The target is a DUF4019 domain-containing protein from Gammaproteobacteria.

Target sequence: MSHAKTWLQVVDAGNYSESWEKAAPFFQSQLSQANWDAALTKARSPLGALVSRIKLSSKAYSSLPGVDDGEYLIIQFQTDFKNKKNVTETLTLSKTEETWLPIGYFIR

Starting nanobody, numbered sequentially along the chain: QVQLQESGGGLVQPGGSLRLSCAASGRTISDAAGSWFRQAPGKEREFVAVAGQSGARTFYADSVQGRFTVSRDDAKNTVYLQMNSLKPEDTAVYYCAIRYNPLEVSGEYYWGQGTQVTVSA

Here is the predicted structure of the unmutated complex.
Amino acid sequence: MSHAKTWLQVVDAGNYSESWEKAAPFFQSQLSQANWDAALTKARSPLGALVSRIKLSSKAYSSLPGVDDGEYLIIQFQTDFKNKKNVTETLTLSKTEETWLPIGYFIR
Amino acid sequence: QVQLQESGGGLVQPGGSLRLSCAASGRTISDAAGSWFRQAPGKEREFVAVAGQSGARTFYADSVQGRFTVSRDDAKNTVYLQMNSLKPEDTAVYYCAIRYNPLEVSGEYYWGQGTQVTVSA
């Protein structure tokens, strides 16, 4: 999914405010741009630079808790950063107006 | 452990208005997303509106855009839904929902018990 890769490149570059701007309206309704920036700074800063990212799974859904019925993808990655290996990233996308936009992202 | 109590439902004629309230207790909701859902008889629960943390944008389902307004008063730990120009198809049980982990879309929701809204002549 090139949309997921493109958006993650914005995140990897540390452009967290831009990643919020490029997310779906539903995502933007969940938290402010400032709080997103702060949350990602806290989550990503200790990890250091991206070393590798491997897709583990991609699962399609027609519904998810707390959103309208639609087209959704949940993609999980196994990701190594300079300072931490075997991190799991979870990215959720919705199809809006023929494009896939993020509605959620978290790291475990 | 947040408890949610909806109020403000009732019977109203088409074109009328209602204001729903969702009072939260046990935990502040200022750092959470506050949402409204509804479930009509024989249908699955559907999203209506969300008011995220301060500074977030509001978002509405297409079916209510322009007629409903979601808001919140964090000092009162309460989320509101102003419903105008009500139609028979708005008839449903309306649920308040709170999510503290907005980064996890599949994260846990806390639900109220619901309040009935009936729109009929």

None of these binders has been made or tested, so all structures and binding effects are computed predictions.

## Variant 1: V105M

The starting binder has no reliable pose from which to read contacts. What does lengthening Val105 in its CDR3 to methionine do?

Predicted binding hardly changes, and the starting design remains the current lead. Met105 does settle against the target's Phe26, Thr92 and Ile103.

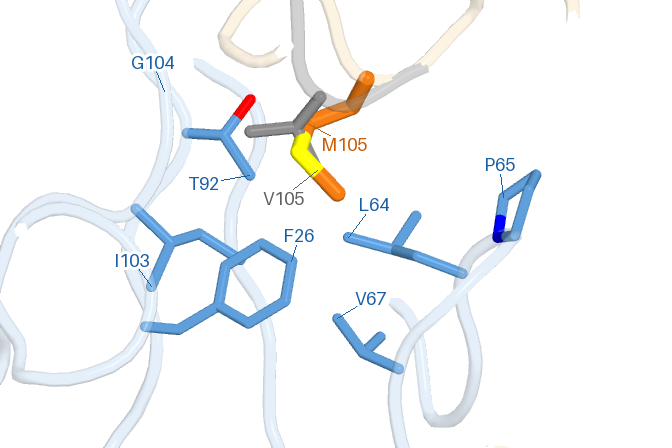
V105M near target Phe26, Thr92 and Ile103, with the old side chain gray, the new one orange and the target blue. These views use one predicted model apiece and draw its polar contacts as dashes; a bond that most other predictions lack is treated as absent in the text.

## Variant 2: A56G

What if Ala56 in CDR2 loses its methyl group?

The calculation disfavors this. Neither design has a dependable pose, so contacts cannot explain why.

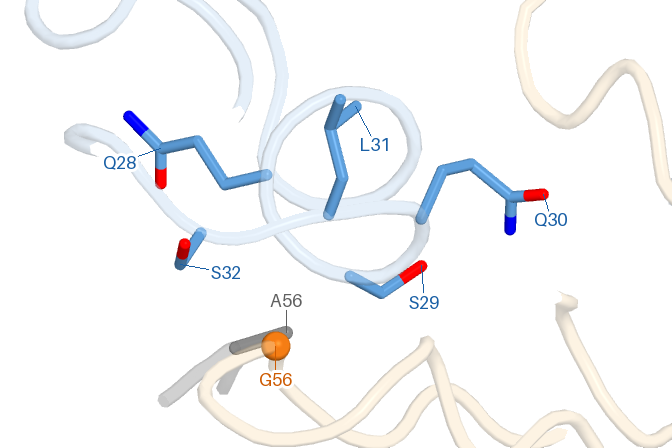
A56G beside target Ser29 and Leu31.

## Variant 3: A56E, R57T, Y109T

How does the binder fare when CDR2 gains an acid and loses an arginine, while CDR3 loses an aromatic ring?

The combination is expected to hurt. The pose stays uncertain, and no single substitution can be blamed.

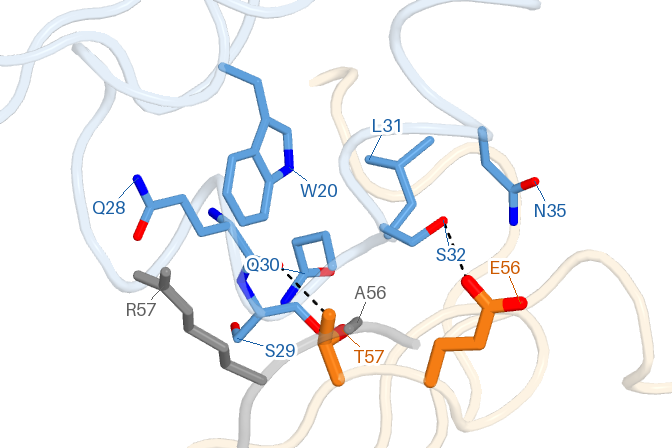
R57T and A56E near target Trp20, Gln28 and Ser29.

## Variant 4: T58P

What follows when proline replaces Thr58 in CDR2?

It is predicted to strengthen binding and becomes the current lead, now with a defined pose. Pro58 only grazes the target's Ser29, so it may act by stiffening the binder's backbone.

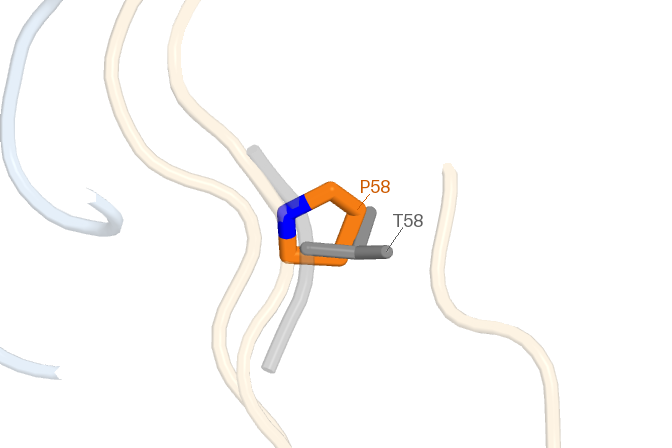
T58P, with no target residue close enough to draw.

## Variant 5: L103P

Leu103 in CDR3 nestles among target Phe27, Gln30, Leu31, Trp36 and Gly104, with a backbone hydrogen bond to Tyr105. What does proline do here?

The calculation finds little difference, and Leu103 stays. Pro103 retains only Leu31, Trp36 and the hydrogen bond, but shifted contacts at binder Phe47 may compensate.

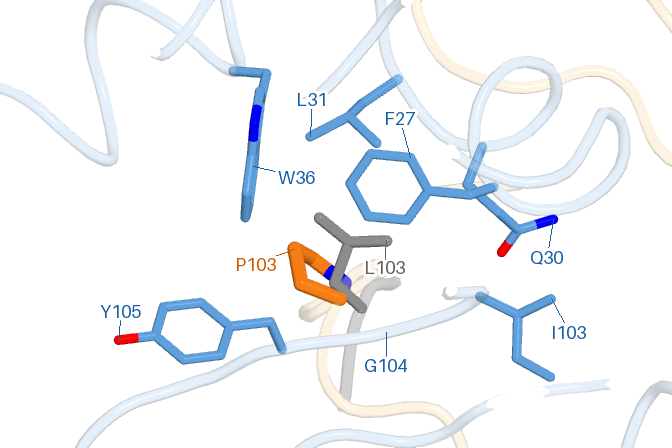
L103P among target Phe27, Leu31, Trp36 and Tyr105.

## Variant 6: G52S, G55L, A56H

In CDR2, Gly52 hydrogen-bonds backbone to backbone with target Ser29, Gly55 skims target Ser32, and Ala56 rests on target Ser29 and Leu31. What if all three grow?

Binding is predicted to weaken sharply. The pose becomes unreliable, perhaps because the bulkier loop cannot approach closely enough.

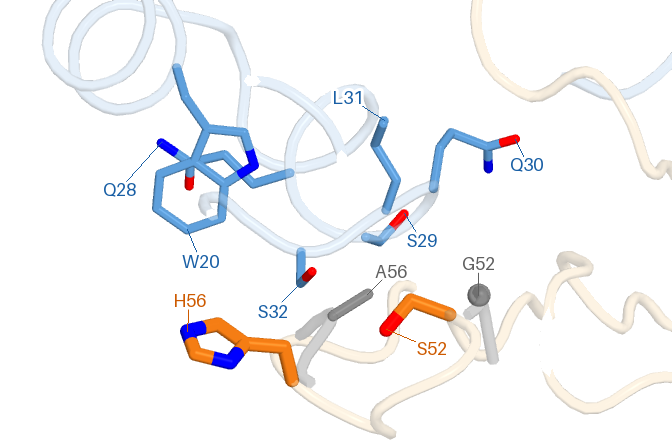
G52S and A56H near target Ser29 and Leu31.

## Variant 7: L103R

How does arginine compare with binder Leu103, whose target partners include Phe27, Leu31 and Trp36?

It is disfavored by the calculation, and no clear pose emerges. This greasy patch accepts leucine or proline but probably resists burying a charge.

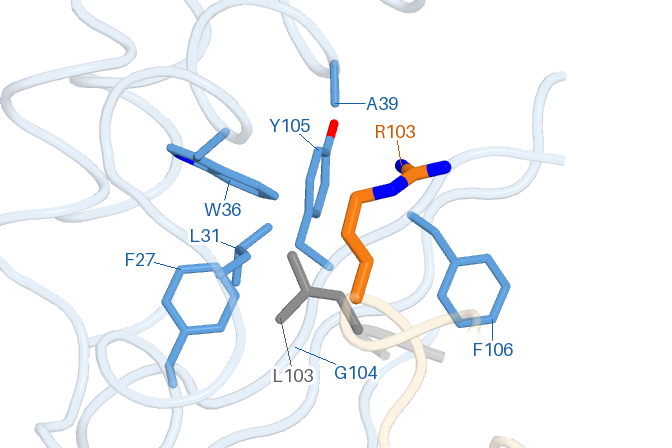
L103R near target Phe27, Leu31 and Trp36.

## Variant 8: R57Y, Y109T

Binder Arg57 hydrogen-bonds to target Gln28, while binder Tyr109 lies against target Pro65 and Gly66. What comes of replacing both?

The pair is predicted to diminish binding. The binder's placement becomes uncertain, and losing either interaction could be responsible.

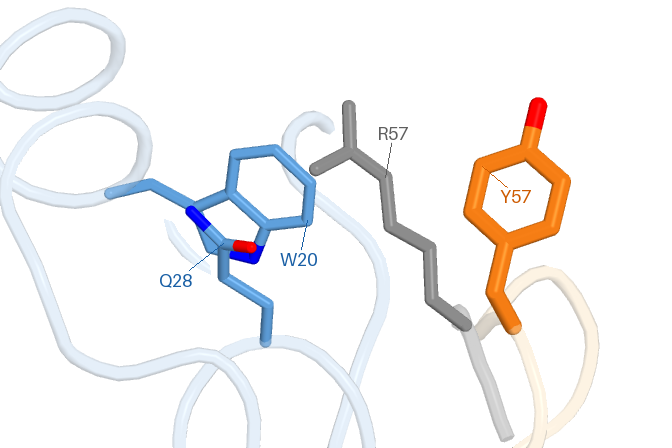
R57Y beside target Trp20 and Gln28.

## Variant 9: G52Y

What if binder Gly52, the backbone partner of target Ser29, alone becomes tyrosine?

This is expected to hurt badly, and no trustworthy pose remains. Together with variant 6, it suggests that the close backbone approach leaves little room for a side chain.

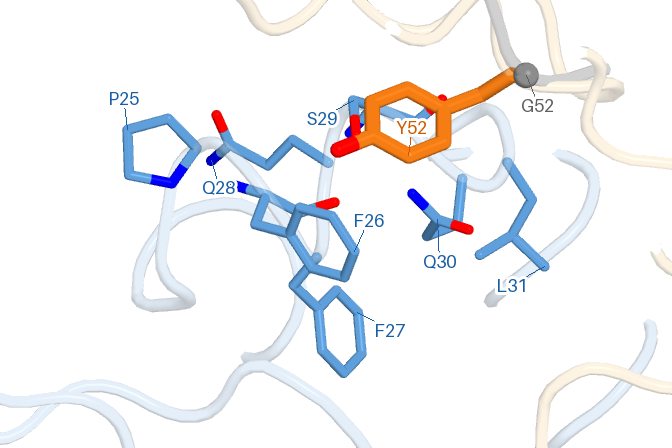
G52Y laid onto the earlier design's pose, near target Ser29 and Gln30.

## Variant 10: S54G, V105M

Ser54 in CDR2 brushes target Ser32 and Asn35, and Val105 in CDR3 contacts target Leu64, Thr92 and Ile103. What happens when the first shrinks and the second lengthens?

Together they are predicted to boost binding, and both enter the current lead. The Gly54 backbone hydrogen-bonds to target Ser32, as does that of binder Gln53. Met105 trades target Leu64 for Phe26, which binder Phe47 also reaches. V105M was neutral earlier, hinting that glycine matters, but that comparison lacked Pro58.

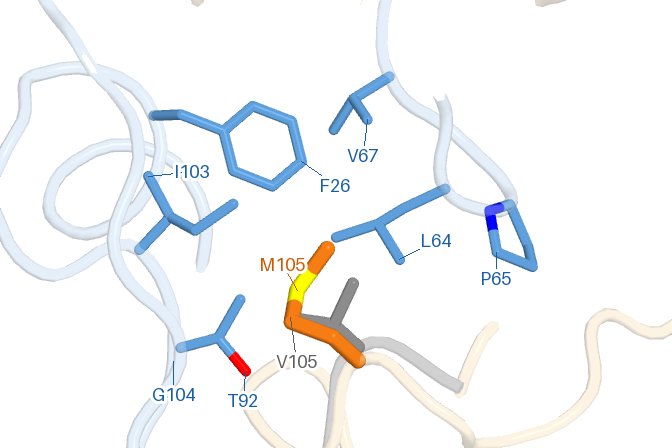
V105M near target Phe26, Leu64, Thr92 and Ile103.

## Variant 11: A56G

Binder Ala56 sits against target Ser29 and Leu31. How does glycine fare in this setting?

It is predicted to weaken binding. Gly56 makes only glancing contacts and binder Phe47 leaves target Phe26, losses that apparently outweigh binder Arg57's new contacts with target Trp20 and the Gln28 backbone.

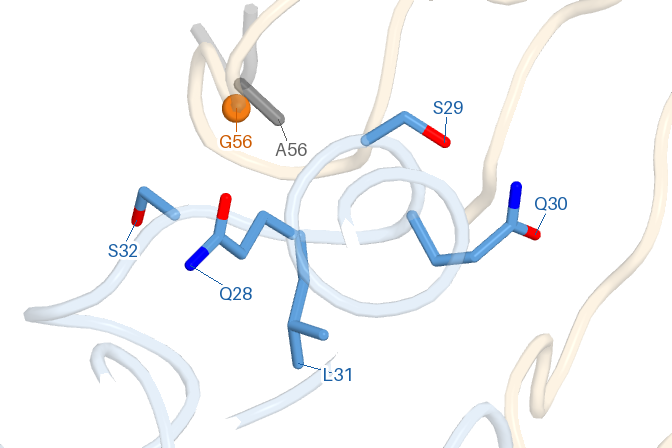
A56G near target Gln28, Ser29 and Leu31.

## Variant 12: Q53P, Y109V

Gln53 in CDR2 forms backbone hydrogen bonds with target Gln30 and Ser32 and leans on Leu31. Tyr109 in CDR3 touches target Gly66. What do proline and valine bring?

The calculation favors the pair, which is carried forward. Pro53 gives up those hydrogen bonds, but Val109 meets target Pro65 and Gly66. In the binder's framework, Phe37 reaches target Val67 and Phe47 gains a backbone hydrogen bond to target Asp68. A closer fit along this loop may outweigh the losses.

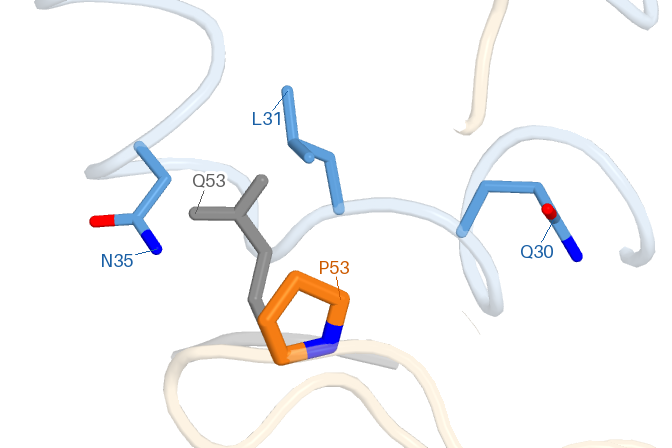
Q53P near target Gln30, Leu31 and Asn35.

## Variant 13: F59L

Phe59 in CDR2 rests against target Pro25. What does exchanging its ring for leucine do?

The exchange is expected to help and joins the current lead. Leu59 contacts both Pro25 and Phe26 on the target, suggesting that a smaller, branched side chain fits this hydrophobic surface better.

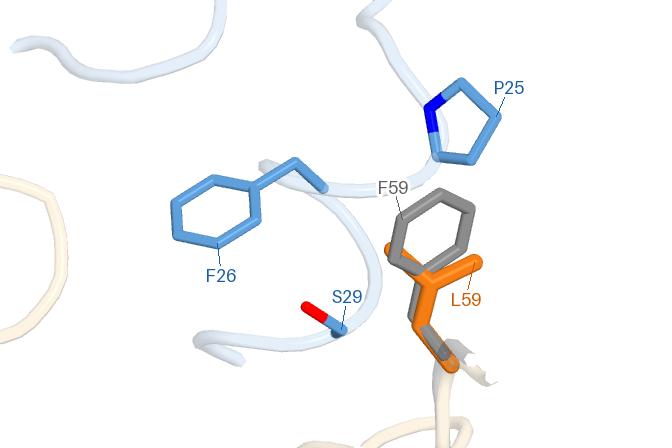
F59L beside target Pro25, Phe26 and Ser29.

## Variant 14: P102M

Pro102 in CDR3 lies against target Gln30. What if flexible methionine takes its place?

Binding is predicted to diminish. Met102 still touches Gln30, but binder Leu103 no longer does, so proline may hold its neighbor in position.

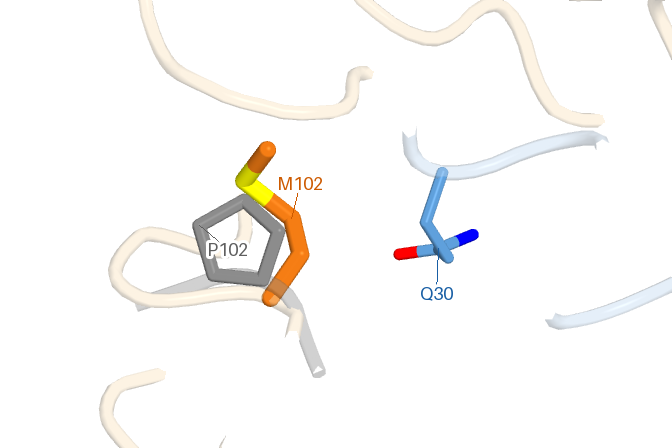
P102M beside target Gln30.

## Variant 15: S106D, G107A

In CDR3, Ser106 lightly contacts target Pro65 and Ile74, and Gly107 just reaches the same proline. How do aspartate and alanine compare?

The calculation disfavors them. Asp106 grazes target Phe106 instead, while Ala107 stays by Pro65. A charge near nonpolar residues may be costly, but such faint contacts explain little.

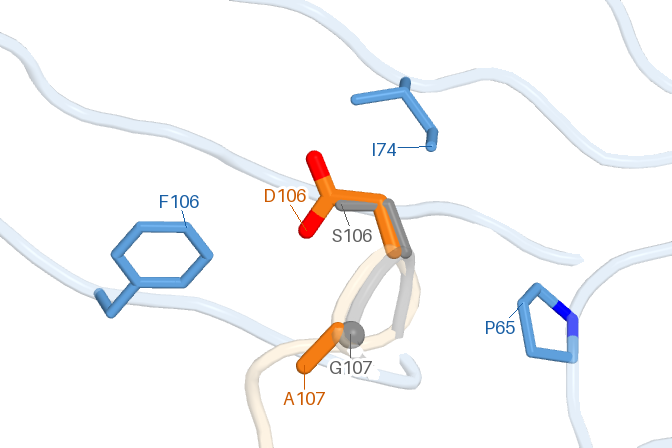
S106D and G107A near target Pro65, Ile74 and Phe106.

## Variant 16: A33S, A56G, G107S

Ala33 in CDR1 skims target Gln30, binder Ala56 contacts target Ser29 and Leu31, and binder Gly107 brushes target Pro65. What results from changing all three?

The trio is predicted to strengthen binding and is kept. Ser33 hydrogen-bonds to target Gln30, while Gly56 and Ser107 make only faint contacts. Binder Gly54 gains backbone-to-backbone bonds with target Gln30 and Ser32, and binder Val50 meets target Phe26. A56G was twice disfavored alone, so its companions may either offset its cost or make its flexibility useful.

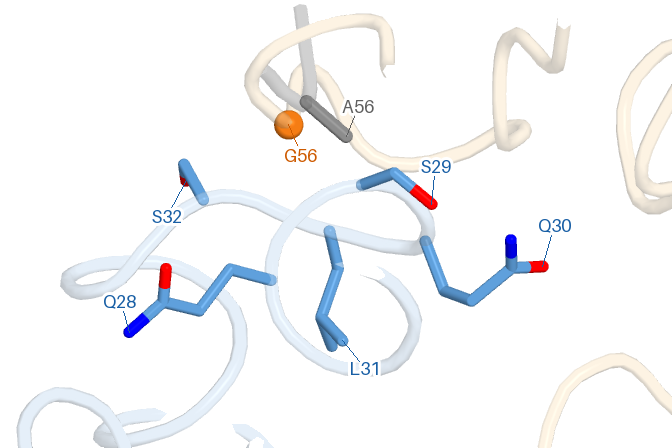
A56G beside target Ser29, Gln30, Leu31 and Ser32.

## What the predictions favor

Variant 16 is the best design overall, with a confidently modelled interface and far better predicted binding than the start. It carries A33S, Q53P, S54G, A56G, T58P, F59L, V105M, G107S and Y109V.

Final sequence: QVQLQESGGGLVQPGGSLRLSCAASGRTISDASGSWFRQAPGKEREFVAVAGPGGGRPLYADSVQGRFTVSRDDAKNTVYLQMNSLKPEDTAVYYCAIRYNPLEMSSEVYWGQGTQVTVSA

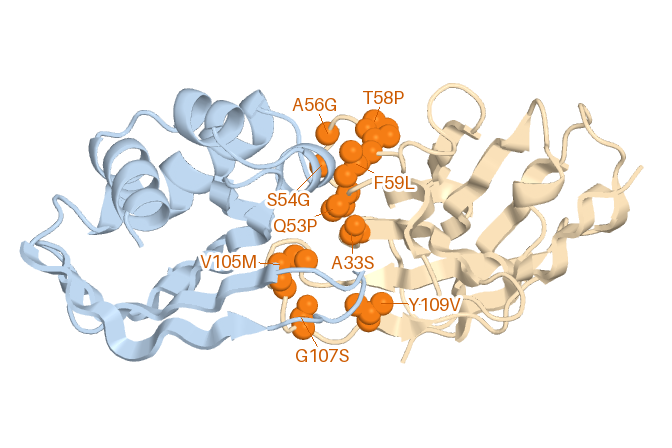
The final complex, with the target pale blue, the binder pale orange and side chains that differ from the start as orange spheres.

In CDR3, the predictions favor nonpolar side chains: Leu103 against target Phe27 and Trp36, Met105 against target Phe26, Thr92 and Ile103, Val109 against target Pro65 and Gly66, and rigid Pro102 by target Gln30. Binder Glu104, never varied, adds a salt bridge to target Arg108, and framework Phe37 and Phe47 engage the target's Gly66 to Asp68 loop.

In CDR2, they favor glycine at 52 and 54 for backbone bonding to target Ser29, Gln30 and Ser32, proline at 58, and leucine at 59. Binder Arg57 and Ser33 supply further hydrogen bonds.

They argue against bulk at binder position 52, a positive charge at 103, methionine in place of Pro102, and removing the Ala56 methyl group on its own.